# Reshaping a nanobody against a DUF5615 protein

The starting design was a nanobody (VHH) modelled against the helices and loops of a DUF5615 domain-containing protein from Lewinellaceae. Every structure and binding outcome described here came from computational prediction, not measurement.

Target sequence: MKFLVDTQLPFKLAVALRRMGFEASHTTDYKNGHLLDDEKIREIAIENQQVIITKDADFFNAYILFGAPPKVLYLTFGNISNKALLTYFQDHFEAIYDLFDADSEIIELSRAGYADRTLST

Starting nanobody: QVQLVESGGGLVQAGGSLRLSCVVSGSTLSGNDMGWYRQAPGKQRELVAAIDTDDDTYYVDSVKGRFTISKDNAKKTVYLQMNSLKPEDTADYFCNLKSDDDPSISVWGQGTQVTVSS

Here is the predicted structure of the unmutated complex.
């Protein structure tokens, strides 16, 4: 299972996931990746079978309208330091990974922990 | 404007060593994540090594123990020391700068070719 970290999230997050043993990339791994819009990012994620990691509600809204693929990890922390963000991922990501592997399609990660938001139909 | 210029590539026999340099102008190193990527013909660029704003390093498994990323803030230069080179290390090598403060900033150099002969 592969992950794509959206441009608005730090490159350090993609690196941290790689150091944890997960397949992860950042949109800026592409030459002009910082210029990709949300539709193009979704197309890349579908083509490469990637779960999108994002704080942008547009990906959540696209899931509501069109479903998976792509699967989405949706972050709702608000203002958060990179260090705190990495700590939340270290604490929760293995459990979140297992939910996606068990066919969950969208998971919210917040200061309160994680919640499965997968639509039942 | 921020510019990156790589140098130090060339032809080397397997088992040999090269040191790549990336000189940054128009910015400092201290606010930026620095990375070395490589791209073989017909393949997507892949991250090889990175050094972040906290001087934490990352290496892809295929180069771990053979390659070392380092930087000199005074010279605004990032290095990739490549030892025990293998034919599969043959690629164009690119330096990349990503701003920690502005996610829209990602800057590439023009690249330097590394060719490892058997």
């Amino acid at each position: 299972m592969k992950f794509l970290v959206d441009t608005q999230l730090p490159f350090k997050l993609a690196v941290a996931l790689r150091r944890m043993g997960f397949e992860a990339s950042h949109t800026t791994d592409y030459k002009n990746g910082h210029l990709l819009d949300d539709e193009k990012i979704r197309e890349i994620a579908i083509e490469n079978q990637q779960v999108i990691i994002t704080k942008d509600a547009d990906f959540f809204n696209a899931y509501i309208l069109f479903g998976a693929p792509p699967k989405v990890l949706y972050l709702t922390f608000g203002n958060i330091s990179n260090k705190a963000l990495l700590t939340y991922f270290q604490d929760h990501f293995e459990a979140i990974y297992d939910l996606f592997d068990a066919d969950s399609e969208i998971i919210e990660l917040s200061r309160a922990g994680y919640a499965d938001r997968t639509l039942s139909t | 404007q921020v510019q990156l210029v790589e140098s130090g590539g060339g032809l080397v026999q397997a088992g040999g060593s090269l040191r790549l340099s990336c000189v940054v102008s128009g910015s400092t190193l201290s606010g930026n994540d620095m990375g070395w990527y490589r791209q073989a013909p017909g393949k997507q660029r892949e991250l090889v090594a990175a050094i972040d704003t906290d001087d934490d390093t990352y290496y892809v498994d295929s180069v771990k123990g053979r390659f070392t990323i380092s930087k000199d803030n005074a010279k605004k230069t990032v290095y990739l020391q490549m030892n025990s080179l293998k034919p599969e290390d043959t690629a164009d090598y690119f330096c990349n700068l990503k701003s920690d403060d502005d996610p829209s900033i990602s800057v590439w150099g023009q690249g330097t070719q590394v060719t490892v002969s058997s």

Numbering runs sequentially along each chain and follows no antibody scheme. Target residues are labelled as such, and all others are the binder's.

CDR2 lay along a helix: A50 touched target F11, D52, T53 and D54 gathered around target K12, and Y58 rested on target V15 and R18. In CDR3, K98 reached target F11 and T28, D100 paired with target K12, and P103 and S106 met target Q8 and T28, respectively. From the framework, Y37 hydrogen-bonded to target D29, L47 touched target F11, and W108 lay against target K31.

Each variant made one swap in the working design, meaning the best design up to that point.

## D56F

D56, in CDR2, only grazed target R19 before it was swapped for phenylalanine. The D56F variant brought no predicted gain or loss, and aspartate stayed.

The ring lay against target R19 and P103 reached target L9, while D52 lost touch with target K12. These changes may have offset one another.

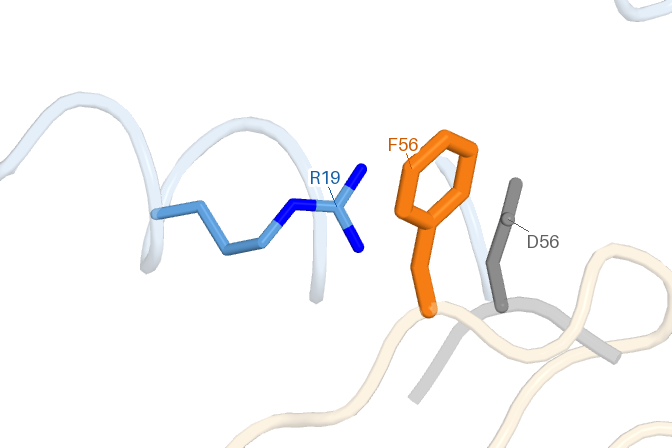
D56F beside target R19, with the old side chain in gray, the new one in orange and the target in blue. Only one of the repeated predictions is pictured each time, with dashes for its possible hydrogen bonds; the discussion ignores those that don't recur across predictions.

## S106D

S106, which rested on target T28 from CDR3, became aspartate. The predicted interface was worse than that of the working design.

D106 still touched target T28, but D52 left target K12, P103 left target Q8, and W108 lost its hydrogen bond to the backbone of target K31. A charge is costly to pull out of water without a partner, which may have unsettled the fit.

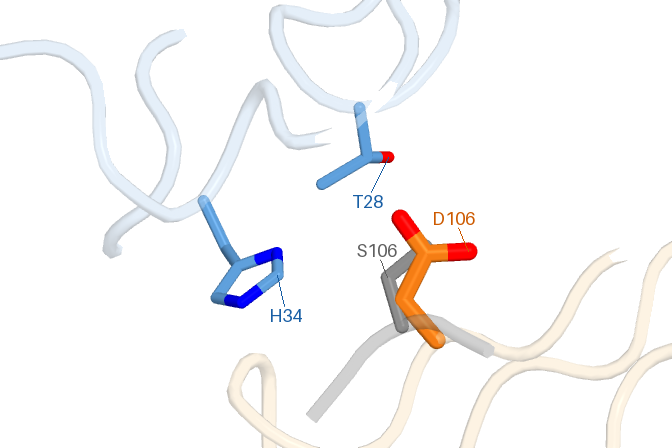
S106D with target T28 and H34.

## D100W

Tryptophan replaced D100, the CDR3 residue that formed a salt bridge with target K12. With this swap in the binder, predicted affinity fell sharply.

The nanobody could no longer be placed reliably on the target. Losing the charge pair and adding a bulky ring could each have contributed.

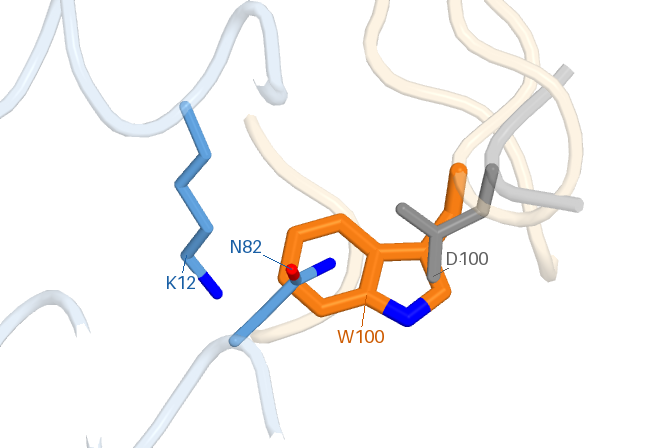
D100W near target K12 and N82.

## K98R

K98, lying against target F11 and T28, became arginine, which preserved the positive charge. This variant was dropped, as it was predicted to bind far worse.

R98 kept both contacts and added hydrogen bonds to target T28 and a salt bridge with target D29. However, W108 came away from target K31. Accommodating the broader guanidinium group may have cost that framework contact, a reminder to look beyond the swapped residue.

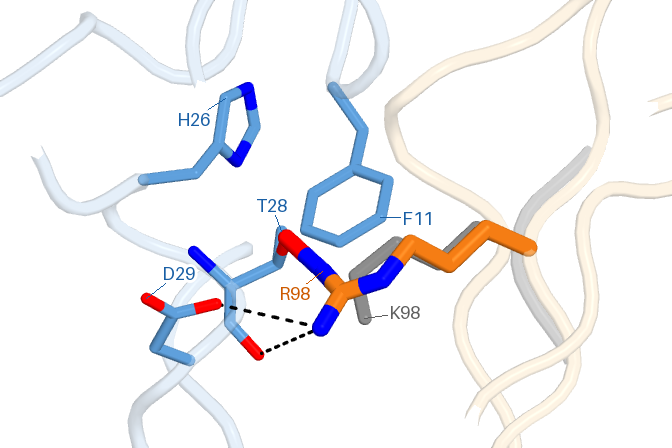
K98R among target F11, H26, T28 and D29.

## P103D

P103 sat in CDR3 against target Q8, a loop residue, and was changed to aspartate. The modelled interface came out far worse than the working design's.

No dependable binding arrangement emerged. Proline restricts the backbone, so the swap may have loosened CDR3 while also putting a charge where a nonpolar ring had fitted.

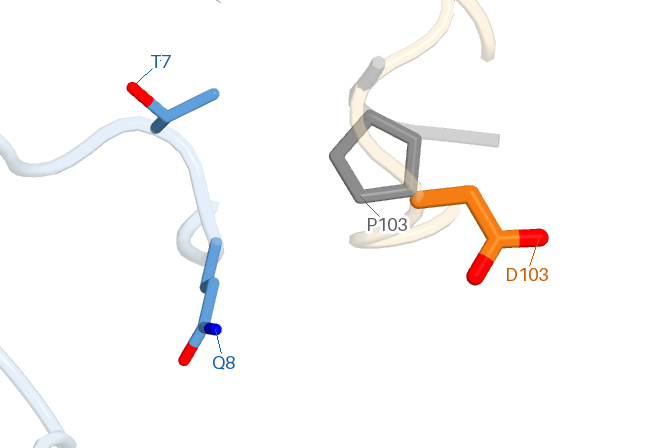
P103D next to target T7 and Q8.

## K98Y

Tyrosine took the place of K98 and its flexible chain alongside target F11 and T28. Expected affinity for the target dropped steeply.

The predicted complex was too uncertain for its contacts to be read. An aromatic ring might seem a natural partner for target F11, but the site probably favored lysine's slender shape, its charge, or both.

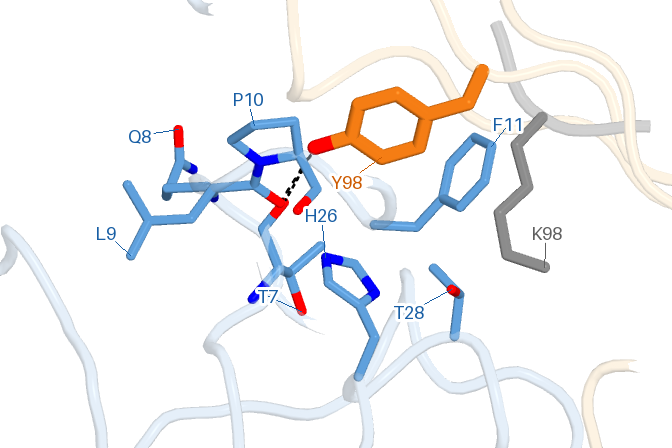
K98Y with target T7 through F11, H26 and T28.

## S106Q

S106, next to target T28, was lengthened to glutamine. The S106Q variant was predicted to bind about as well as the working design, which kept its serine.

Q106 maintained the contact with target T28, although P103 slipped off target Q8. Since a longer neutral side chain was tolerated, aspartate's trouble here was more likely charge than size.

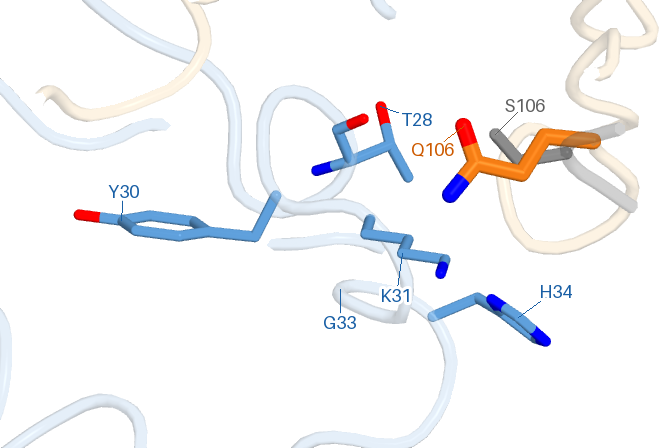
S106Q with target T28, Y30, K31, G33 and H34.

## Y58N

Y58, whose ring covered target V15 and R18 from CDR2, became asparagine. The computed interface was much poorer than that of the working design.

N58 touched target V15 and R19 and hydrogen-bonded to target R18. A small polar amide was probably a weak substitute for the ring over valine and the carbon stem of arginine.

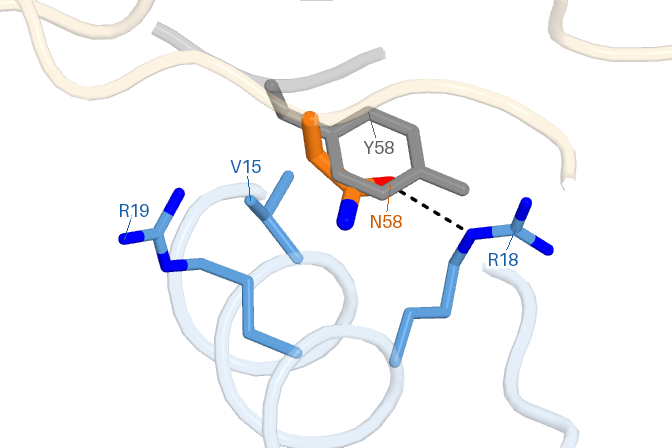
Y58N facing target V15, R18 and R19.

## K98T

K98, in contact with target F11 and T28, was shortened to threonine. With threonine in place, predicted affinity fell a long way.

The model gave no trustworthy placement for the binder. A short, branched, neutral side chain presumably could not span the surface that lysine had reached.

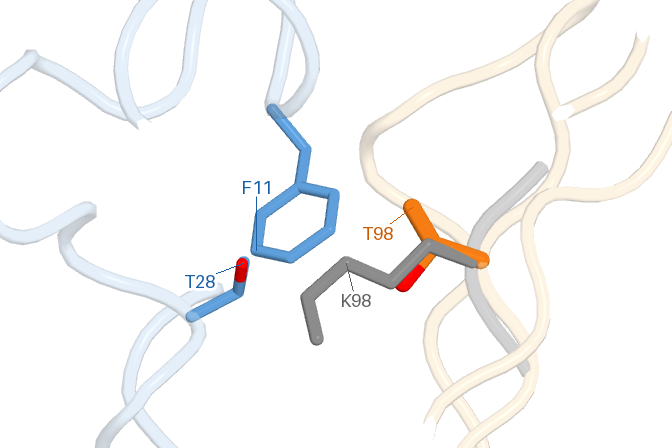
K98T laid onto the earlier design's pose, with target F11 and T28.

## Y58I

Isoleucine replaced Y58 on the helical patch formed by target V15 and R18. The Y58I variant was a keeper: it was predicted to bind better and became the working design.

I58 held both contacts and extended to target R19. D56 also settled against that arginine, while L47 left target F11. Taken with the asparagine result, this suggested that the patch suited a compact hydrophobic side chain, and that shrinking the residue was not enough.

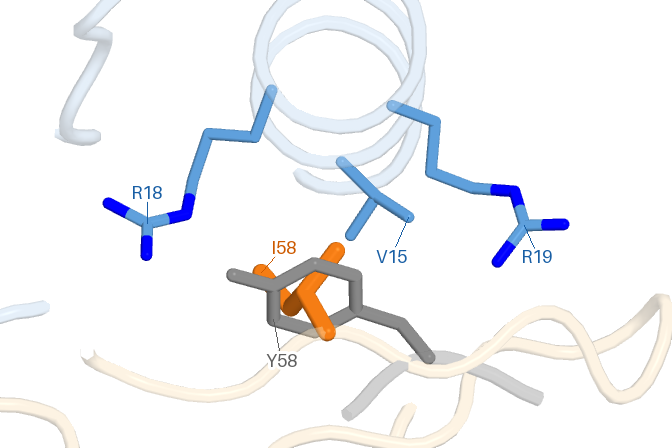
Y58I facing target V15, R18 and R19.

## D52S

In the working design, D52 of CDR2 now leaned on target V15, and it was swapped for serine. The predicted interface improved, so D52S was carried forward with Y58I.

S52 only brushed target K12 and V15, but D56 gained a salt bridge with target R19. Removing a carboxylate from beside a valine, in an already acidic loop, may have let CDR2 sit more comfortably.

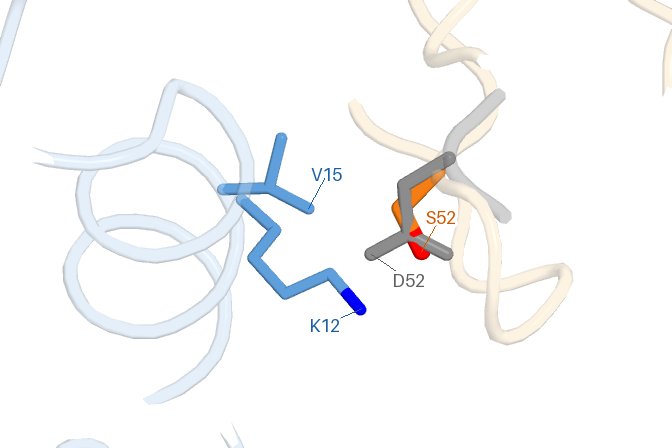
D52S beside target K12 and V15.

## D33T

D33, in CDR1, lay against target F11 and was changed to threonine. With this swap, modelled affinity decreased markedly.

T33 still touched target F11, but the losses lay elsewhere: R45 left target K31, S106 left target T28, and D100 lost a hydrogen bond to target N82. Threonine branches close to the backbone and may have nudged the surrounding residues out of position.

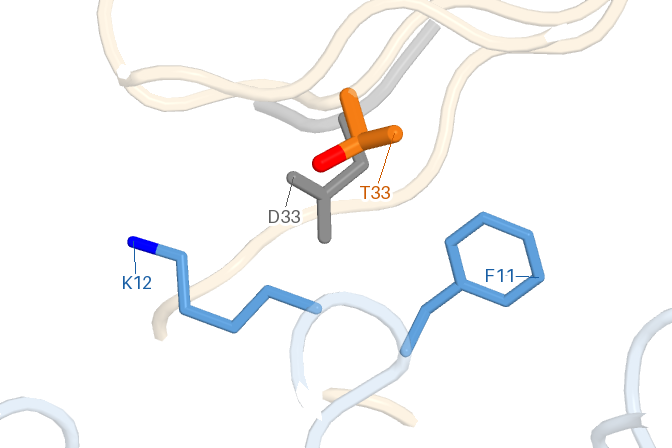
D33T near target F11 and K12.

## D33G

The same D33, beside the ring of target F11, was replaced by glycine. The D33G variant was predicted to bind better and was kept, making the working design D33G+D52S+Y58I.

G33 itself had little contact with target F11. K98, however, gained a hydrogen bond to target T28 and a salt bridge with target D29, while D100 reached target P10 and gave up its bond to target N82. Threonine had also removed the charge, so the benefit probably depended on the room or backbone freedom that glycine provided.

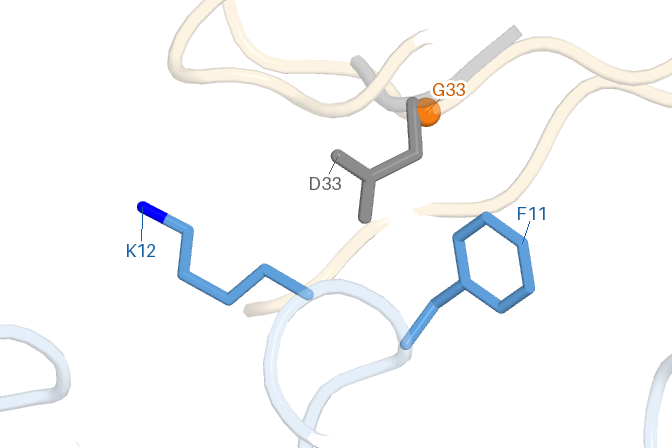
D33G near target F11 and K12.

## N96S

N96, at the base of CDR3, made only glancing contact with target T28 and became serine. The computed interface was worse than the working design's, so asparagine stayed.

S96 had no consistent partner on the target. K98 lost its salt bridge with target D29, and both K98 and S106 stopped packing against target T28. Asparagine may have been supporting the loop that presented those residues.

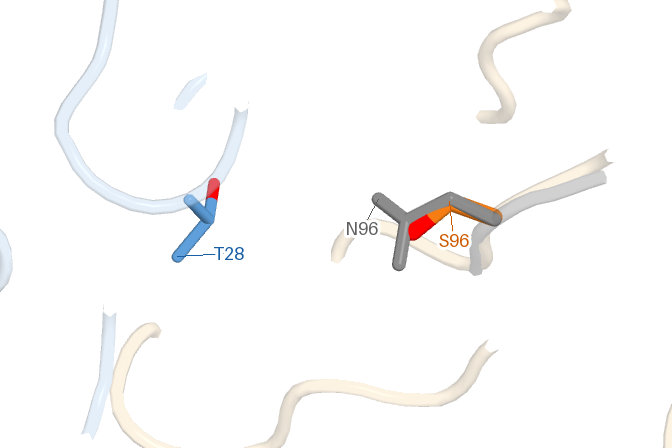
N96S with target T28.

## D100Y

By now D100 nestled against target P10 and K12, hydrogen-bonded to the backbone of target F11 and K12, and paired with that lysine's charge. When tyrosine replaced it, predicted affinity plunged.

As with tryptophan, the binder's position became uncertain. A small carboxylate can accept backbone hydrogen bonds near the start of a helix while balancing a lysine, a double role that neither aromatic residue was likely to fill.

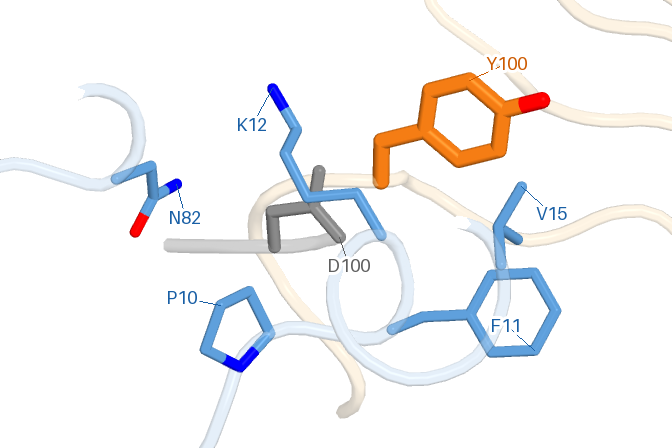
D100Y among target P10, F11, K12, V15 and N82.

## K98L

Leucine replaced K98, which now touched target F11, hydrogen-bonded to target T28 and formed a salt bridge with target D29. The K98L variant was dropped, with far weaker binding expected.

No convincing complex was obtained. Leucine offered nonpolar surface but lacked lysine's reach and charged tip, which probably mattered at this partly polar site.

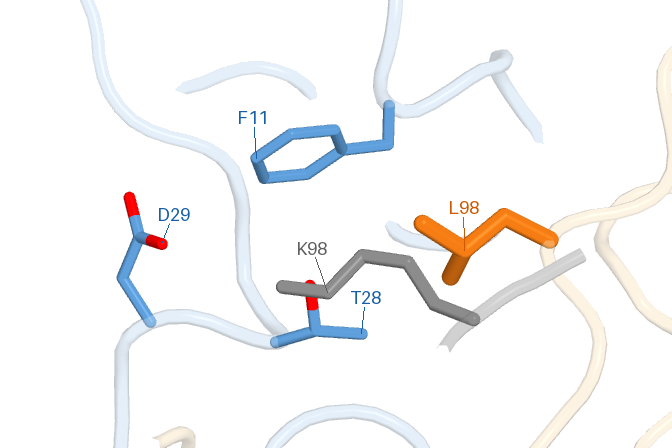
K98L with target F11, T28 and D29.

## T57S

T57, in CDR2, hydrogen-bonded to target R19 through its backbone and was trimmed to serine. The predicted interface was about equal to that of the working design, and threonine was retained.

S57 made the same bond. Because the main chain supplied it, the missing methyl group apparently mattered little.

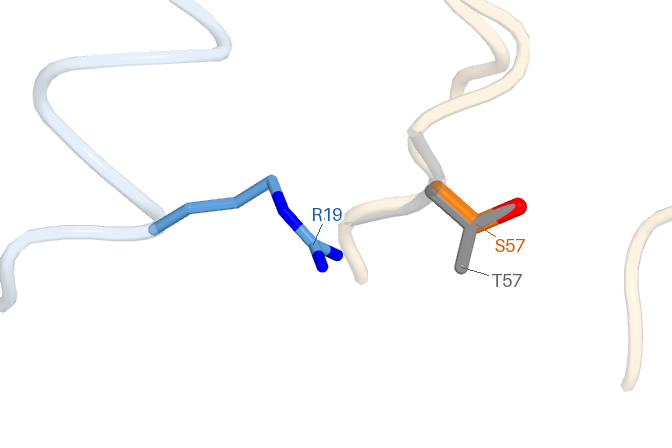
T57S beside target R19.

## D33G+D52S+Y58I and what the target favored

The best design overall was D33G+D52S+Y58I. It was predicted to bind far better than the starting nanobody, and its interface was modelled with confidence.

Final nanobody: QVQLVESGGGLVQAGGSLRLSCVVSGSTLSGNGMGWYRQAPGKQRELVAAISTDDDTIYVDSVKGRFTISKDNAKKTVYLQMNSLKPEDTADYFCNLKSDDDPSISVWGQGTQVTVSS

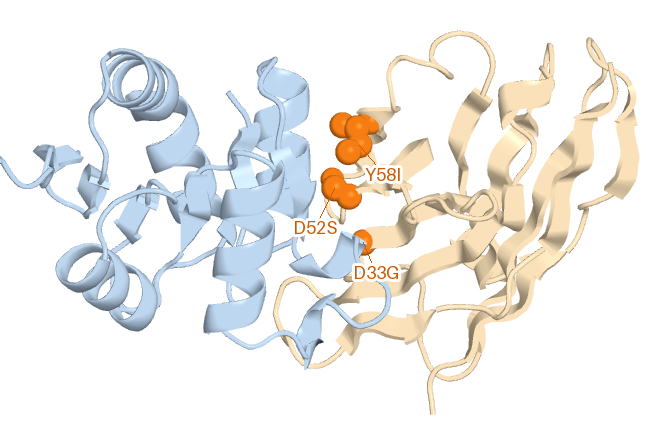
The whole final complex, with the target in pale blue, the binder in pale orange and the changed positions D33G, D52S and Y58I as orange spheres.

The predictions favored two charged anchors in CDR3. Position 98 called for lysine, running past target F11 to target T28 and D29, and even arginine was a poor substitute. Position 100 called for aspartate, engaging target K12 and the nearby backbone. Proline at 103, against target T7 and Q8, and asparagine at 96 appeared to support this loop, while position 106 accepted neutral, polar serine or glutamine.

Along the target helix, the predictions favored particular smaller residues: hydrophobic isoleucine at 58 over target V15, R18 and R19, neutral serine at 52, and glycine at 33 near target F11. Positions 56 and 57 tolerated the swaps tried. T53 and D54 engaged target K12, and Y37 and W108 met target D29 and K31, though none of these binder positions was varied.

The choices to avoid, by these predictions, were replacing K98, placing large aromatics at 100, adding aspartate at 103 or 106, and using asparagine at 58, threonine at 33 or serine at 96. Each retained swap trimmed a side chain and was accompanied by new contacts at other binder residues, which suggested that this target favored giving the existing charged groups room to reach their partners.